A leucine on a loop of the ATP synthase epsilon chain from Mycoplasmatota marked the target site, beside a sheet bearing methionine, leucine, tyrosine and isoleucine side chains. Variants of an 84-residue helical minibinder were compared against this surface. Nothing here was measured: every structure and every effect on binding was a computed prediction.

Target sequence: MKNNSPTIHLFISTLEGVFFEKDVRSVSLRTVSGGQITFLPEHAPFMSNIEVGKLWINQPNDPDYKLCAIGGGLVYVDSKQIKIITDDIVDCNDIDLQRALKQRDKALSALRTSTHEDNTNIEIQLRKAISKIDIFQNH

Starting binder sequence: MTLIQRVADESLAKLMGLAETKDPKLGREIIKSIKKYKDLMNKKQKNQFKDMLEFIINIVEKGPFDEKDRKELKRDAKETIKML

A model of the two together, with the target as the first chain:
Amino acid sequence: MKNNSPTIHLFISTLEGVFFEKDVRSVSLRTVSGGQITFLPEHAPFMSNIEVGKLWINQPNDPDYKLCAIGGGLVYVDSKQIKIITDDIVDCNDIDLQRALKQRDKALSALRTSTHEDNTNIEIQLRKAISKIDIFQNH
Amino acid sequence: MTLIQRVADESLAKLMGLAETKDPKLGREIIKSIKKYKDLMNKKQKNQFKDMLEFIINIVEKGPFDEKDRKELKRDAKETIKML
Repeated sequence: MKNNSPTIHLFISTLEGVFFEKDVRSVSLRTVSGGQITFLPEHAPFMSNIEVGKLWINQPNDPDYKLCAIGGGLVYVDSKQIKIITDDIVDCNDIDLQRALKQRDKALSALRTSTHEDNTNIEIQLRKAISKIDIFQNH
Repeated sequence: MTLIQRVADESLAKLMGLAETKDPKLGREIIKSIKKYKDLMNKKQKNQFKDMLEFIINIVEKGPFDEKDRKELKRDAKETIKML
């Protein structure tokens, strides 16, 4: 049986510790500087802030496929590894829908009553909540 | 939330800001905070802060920083990694 599926080491850490560390065939996520990207082994060096949204490891038809909601962070890629540091990531199977719904409603209420010109933090929290709800409902 | 977790949260926010704005002050603030609290960190925490310091090095190597700021931040980050 052929063993020629190249891999690259993926390391995802949060402020609470290591979320994921394993050799993988691909990582897909939205980046600020490059948009939606699938990183494969031997990808050119790359670094960007991460957009709120989906992160998936390997491909949907793979037995080791993993879908996550990620709420931002930094991604670094070189020839040896992909490193991600984030303050908000969760496996789609661990999403708490009721908590995400409450987070959405809280952010919407805060936006409705805000007197600030810059609501960026509230808007990010809303996008994080909506992303988790969408991922929960579609997996 | 522990003191070190709060330092890490603040440092990550500054690191994301450094990557976006290229303001060297943000890198200096991260390094200062790490040095200030290094003796209170456990091994897992030290490894996380080493990763942040490596991100600083990569950002300053590639970004539009003046040469003095680039060299200073890179040197300070590398020295701080050795302290951890």

In the starting model, binder Q5, D9 and L12 from helix 1 and Q48 from helix 3 surrounded the loop leucine, target L15. Further along helix 3, F55 lay across target M47, L74, Y76 and I85. Each step made one substitution in the parent, the best design up to that point, and was judged against it.

Step 1 made N58L in helix 3, where the asparagine had rested against target M47 and Y76. The substitution was predicted to strengthen binding greatly and was carried forward. L58 kept the contact with Y76 but left M47, and a nonpolar side chain probably suited the tyrosine ring better than an amide did. Helix 1 also changed its contacts: binder A8, M16 and A19 met target L15, N49 and L74, respectively, while Q5 and D9 loosened from target L15. The benefit may therefore not have been purely local.

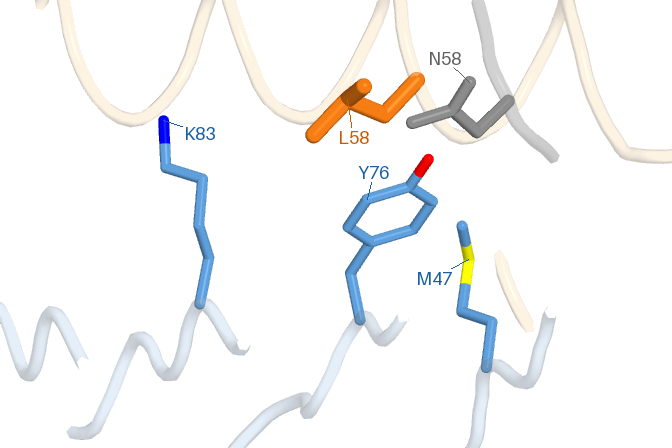
N58L with target M47, Y76 and K83, showing the old side chain in gray, the new one in orange and target residues in blue. Dashes in these pictures mark polar contacts in a single prediction; the text counts only contacts that most of the models share.

In step 2, E54D shortened a helix 3 glutamate that had formed a salt bridge with target K83. The variant underperformed the parent in silico by a wide margin and was set aside. D54 only grazed K83, and binder Q48 exchanged a contact with target E16 for a hydrogen bond to the backbone of target T14. The lost salt bridge was the most visible change, but the contacts alone did not explain so large a penalty.

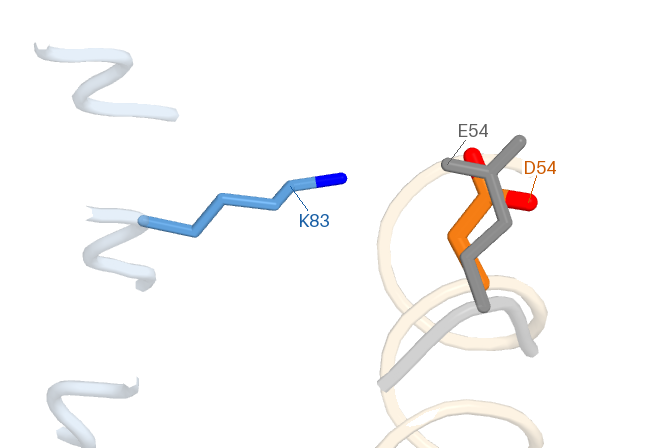
E54D with target K83.

Step 3 reversed a charge in helix 1 with D9K, at an aspartate that had only brushed target L15. This variant was expected to be a stronger binder and became the parent. K9 lay against target L15 and formed a salt bridge with target D87. The likely reason was that a long, positive side chain complemented this acidic loop residue, which an aspartate would tend to repel.

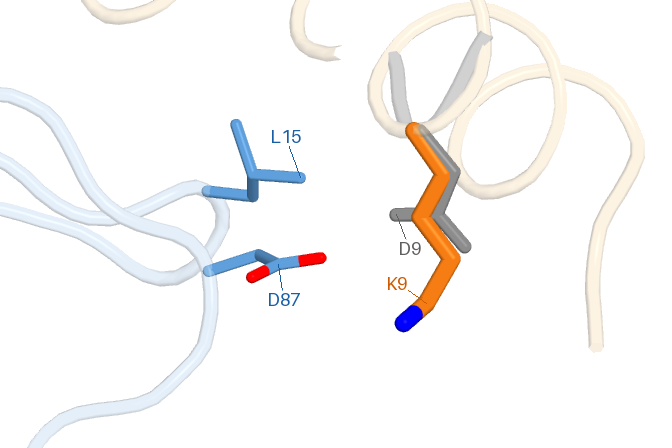
D9K with target L15 and D87.

Step 4 introduced Q48Y in helix 3, where the glutamine had touched target L15 and G17. The substitution was expected to help, and it joined N58L and D9K in the parent. Y48 spread over target S13, T14, L15 and I85, suggesting that a broad ring filled the junction of loop and sheet better than glutamine. Binder Q5 and Q45 gained contact with target L15 as L12 lost it, and K9 came near the like charge of target K128.

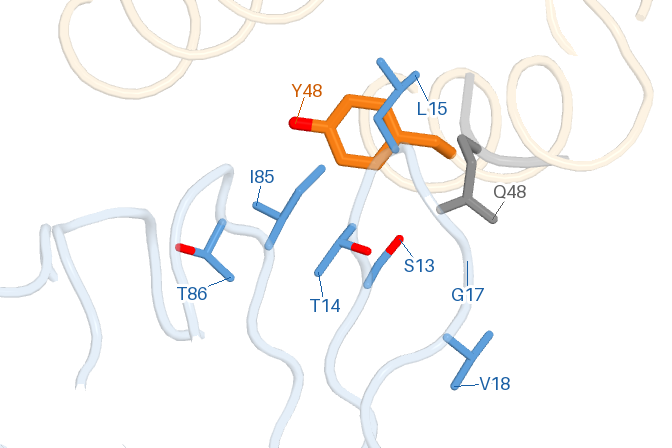
Q48Y with target S13, T14, L15, G17 and I85.

The neighboring binder residue was changed in step 5 by F49L, replacing a phenylalanine in marginal contact with target L15. Predicted binding was about the same, and the parent was retained. L49 made no consistent contact with the target, so the ring had probably contributed little to the interface.

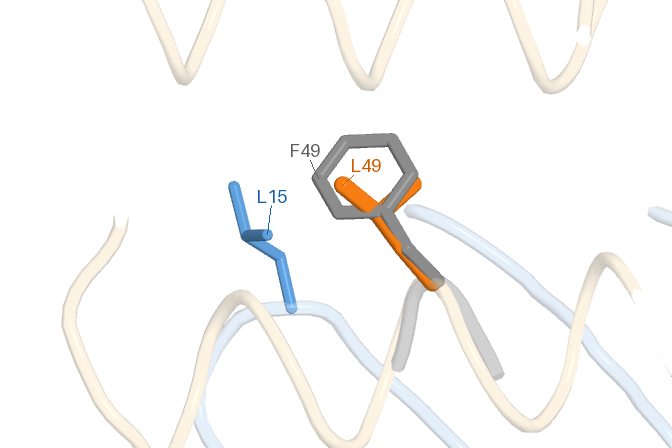
F49L with target L15.

In step 6, K62L replaced a helix 3 lysine that had scarcely reached target Y76. The substitution was expected neither to help nor to hurt and was not kept. L62 made only glancing contacts with target P45, F46, M47 and Y76. It apparently sat too far out to bury much of its nonpolar surface.

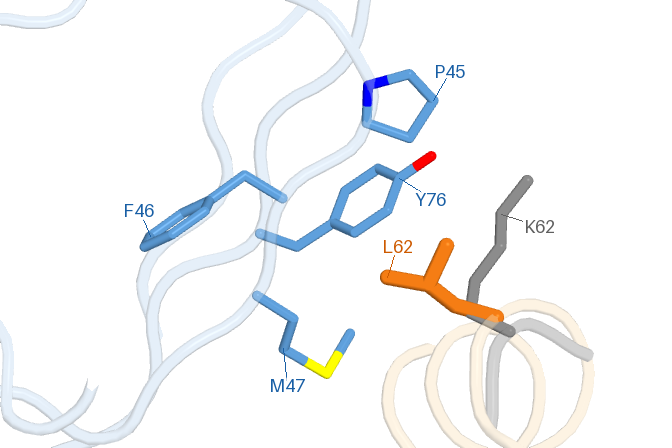
K62L with target P45, F46, M47 and Y76.

Step 7 made D51Y in helix 3, where the aspartate had touched target F11 and S13 and formed a hydrogen bond with the serine. The variant performed on a par with the parent in silico and did not replace it. Y51 contacted target F11, S13, K83, I84 and I85 and hydrogen-bonded to the backbone of F11 and I84, while binder L58 reached target K83. These additions may only have offset the lost bond to S13 and the cost of accommodating a larger residue.

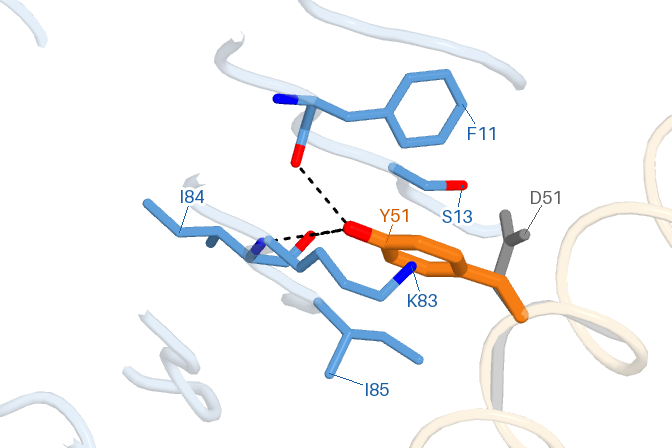
D51Y with target F11, S13, K83, I84 and I85.

With I59A, step 8 trimmed a helix 3 isoleucine that had lain against target M47 and L74. No clear change in binding was predicted, and the parent stood. A59 still touched M47 but no longer reached L74. Binder F55 gained a contact with target M47, which may have compensated for the smaller side chain.

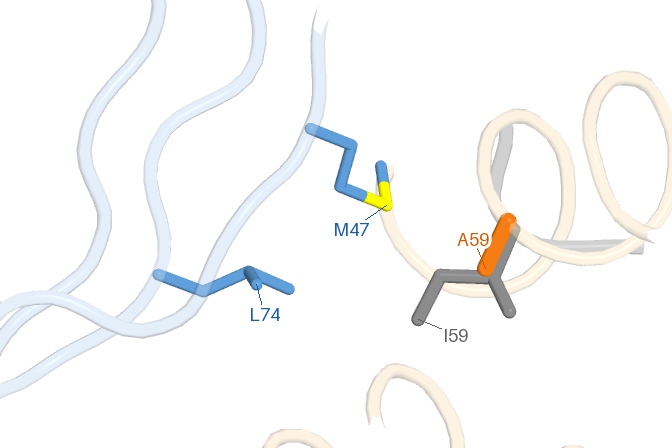
I59A with target M47 and L74.

Step 9 tested L12F in helix 1, at a leucine seated against target I85, T86 and D87. The variant was expected to bind about as well as the parent and was not carried forward. F12 kept T86 and D87 and traded I85 for target G73. Among other shifts, binder M16 moved its packing from target N49 to L74, and K62 reached target M47. The ring seemed to redistribute contacts without improving the overall fit.

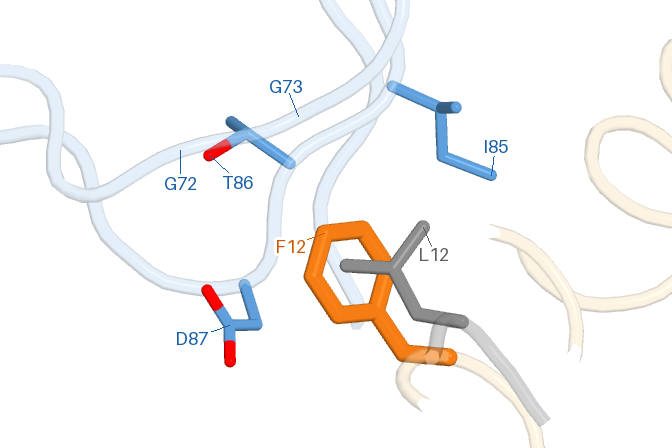
L12F with target G72, G73, I85, T86 and D87.

Step 10 made L12W at the same leucine, which in the parent still touched target I85, T86 and D87. The substitution was predicted to weaken binding and was rejected. W12 kept those contacts, added target G73 and hydrogen-bonded to D87. However, binder M16 lost both its packing and its backbone hydrogen bond with target N49, although it gained L74, and binder K44 met target E16 and G17. A plausible reading was that the site could accommodate phenylalanine, whereas the bulkier indole disturbed the next turn of helix 1 too much.

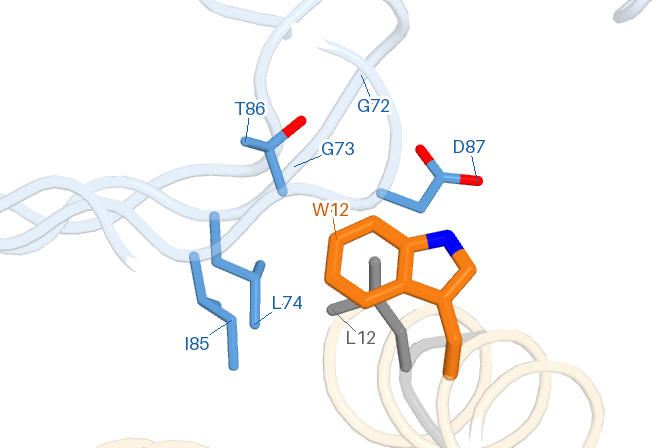
L12W with target G73, L74, I85, T86 and D87.

In step 11, M16R replaced the helix 1 methionine that had contacted target N49 and G73 and shared a backbone hydrogen bond with N49. The variant matched the parent in silico and was not adopted. R16 preserved those interactions, touched target G72, and added hydrogen bonds to target N49 and the backbone of I50 and G73. Binder E20 also bonded to N49. Polar groups must shed water to pair at an interface, and that cost may have cancelled the gain.

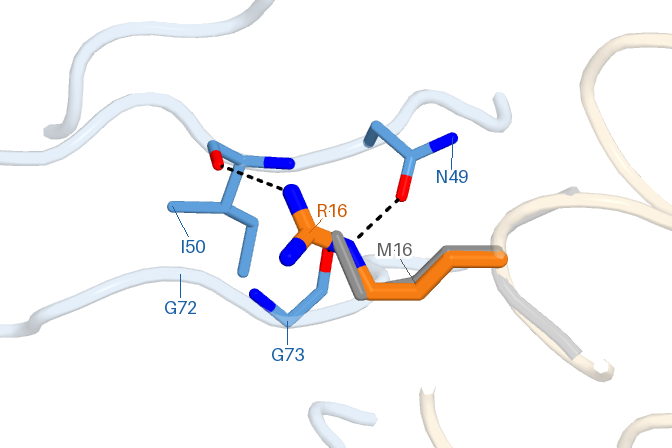
M16R with target N49, I50, G72 and G73.

Step 12 added a hydroxyl through A8S, at a helix 1 alanine adjoining target L15. The expected effect was negligible, so alanine stayed. S8 made the same contact, suggesting that either small side chain could fit beside the loop leucine.

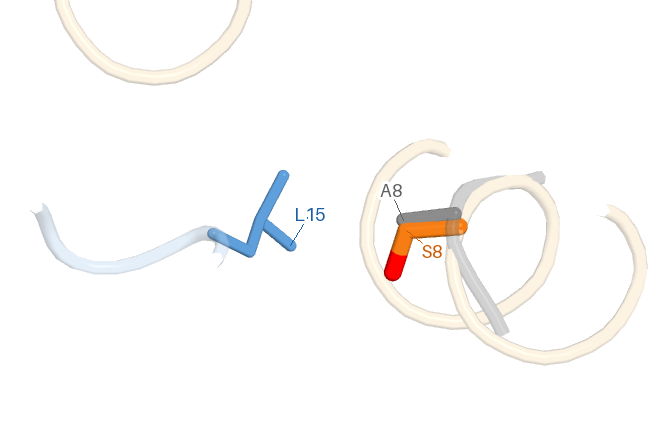
A8S with target L15.

Step 13 made E54Y, placing a ring where the binder glutamate had paired with target K83. Binding was predicted to be essentially unchanged, and the parent was kept. Y54 had no lasting contact with the target. Because the salt bridge disappeared without an evident replacement, it appeared to be dispensable in this parent.

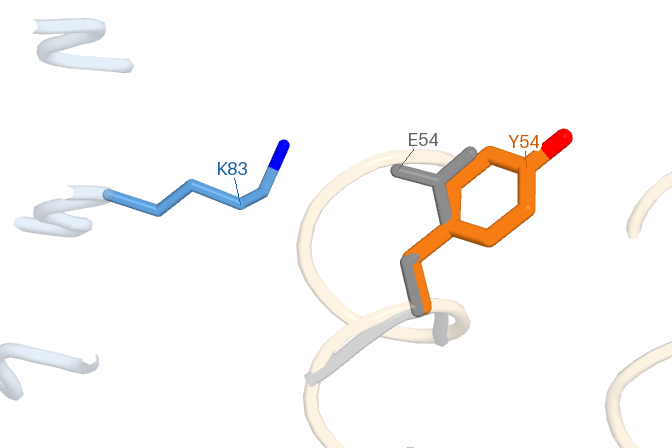
E54Y with target K83.

Step 14 repeated E54D, now in a parent carrying D9K and Q48Y, where the glutamate still formed its salt bridge with target K83. This time the variant neither outperformed nor underperformed in silico, and glutamate was retained. D54 again made only slight contact with K83. The intervening substitutions may have made the interface more tolerant, but the local contacts did not explain the difference from step 2.

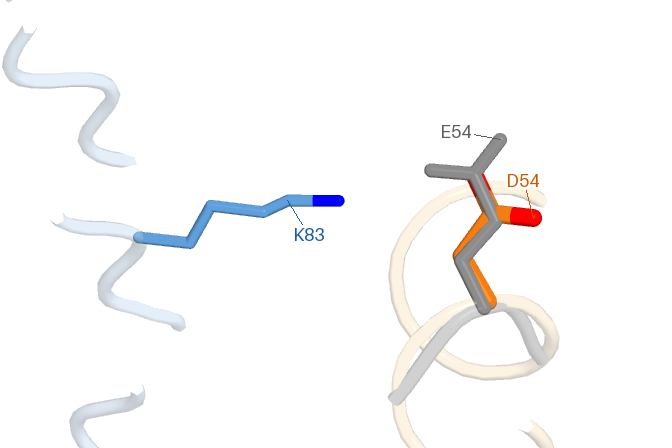
E54D beside target K83.

In step 15, I59T put a smaller, polar side chain in place of the binder isoleucine touching target M47 and L74. The variant was expected to be a comparable binder and was not taken forward. T59 held M47 but lost L74, while binder K44 gained contacts with target E16 and G17. As with alanine, the result suggested that reaching L74 from this position mattered little.

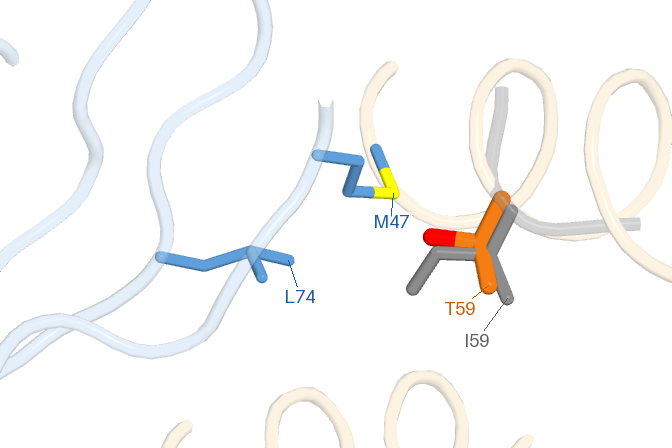
I59T with target M47 and L74.

Step 16, Y48F, removed the hydroxyl from the binder tyrosine covering target S13, T14, L15 and I85. It was predicted to leave binding much as it was, and tyrosine remained. F48 contacted the same residues, which implied that the ring, rather than its hydroxyl, accounted for the benefit in step 4.

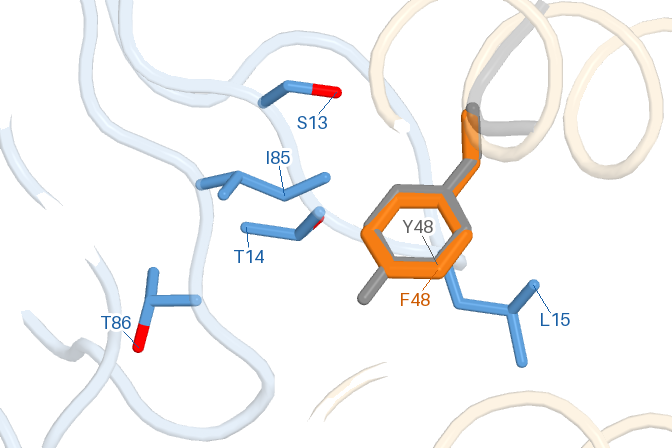
Y48F with target S13, T14, L15, I85 and T86.

The best design overall was the parent established in step 4, carrying D9K, Q48Y and N58L. It was expected to be a much stronger binder than the starting design, and its interface was modelled with confidence.

Final binder sequence: MTLIQRVAKESLAKLMGLAETKDPKLGREIIKSIKKYKDLMNKKQKNYFKDMLEFIILIVEKGPFDEKDRKELKRDAKETIKML

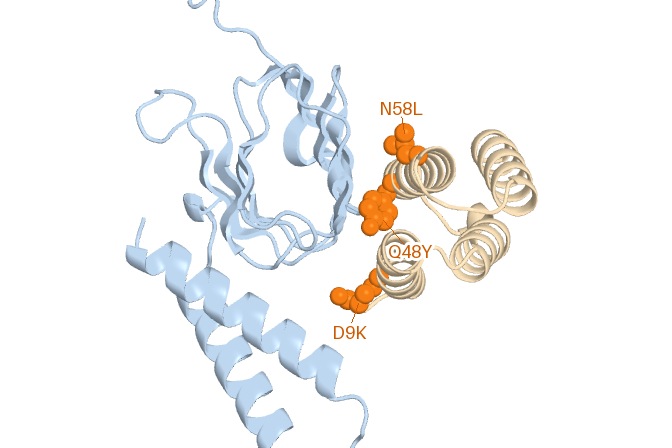
The whole final complex, with the target in pale blue, the binder in pale orange and the side chains that differ from the start as orange spheres.

Taken together, the predictions favored a binder that covered the target's sheet and L15 loop with nonpolar surface and placed a positive charge beside target D87. The clearest preferences were leucine at binder position 58 against target Y76, tyrosine or phenylalanine at 48 against target S13, T14, L15 and I85, and lysine at 9 to pair with D87. Binder M52 and F55 covered the sheet around target I85, and binder L15 and A19 met target L74, although none of these positions was varied. Alanine or serine served at position 8, leucine or phenylalanine at 12, and isoleucine or a smaller alanine or threonine at 59.

The predictions gave no advantage to extra hydrogen bonds from binder positions 16 and 51, or to leucine at the peripheral positions 49 and 62. They argued against a side chain as bulky as tryptophan at position 12. They also left glutamate the safer choice at position 54, opposite target K83, where aspartate was expected to hurt greatly in one parent and make no difference in another.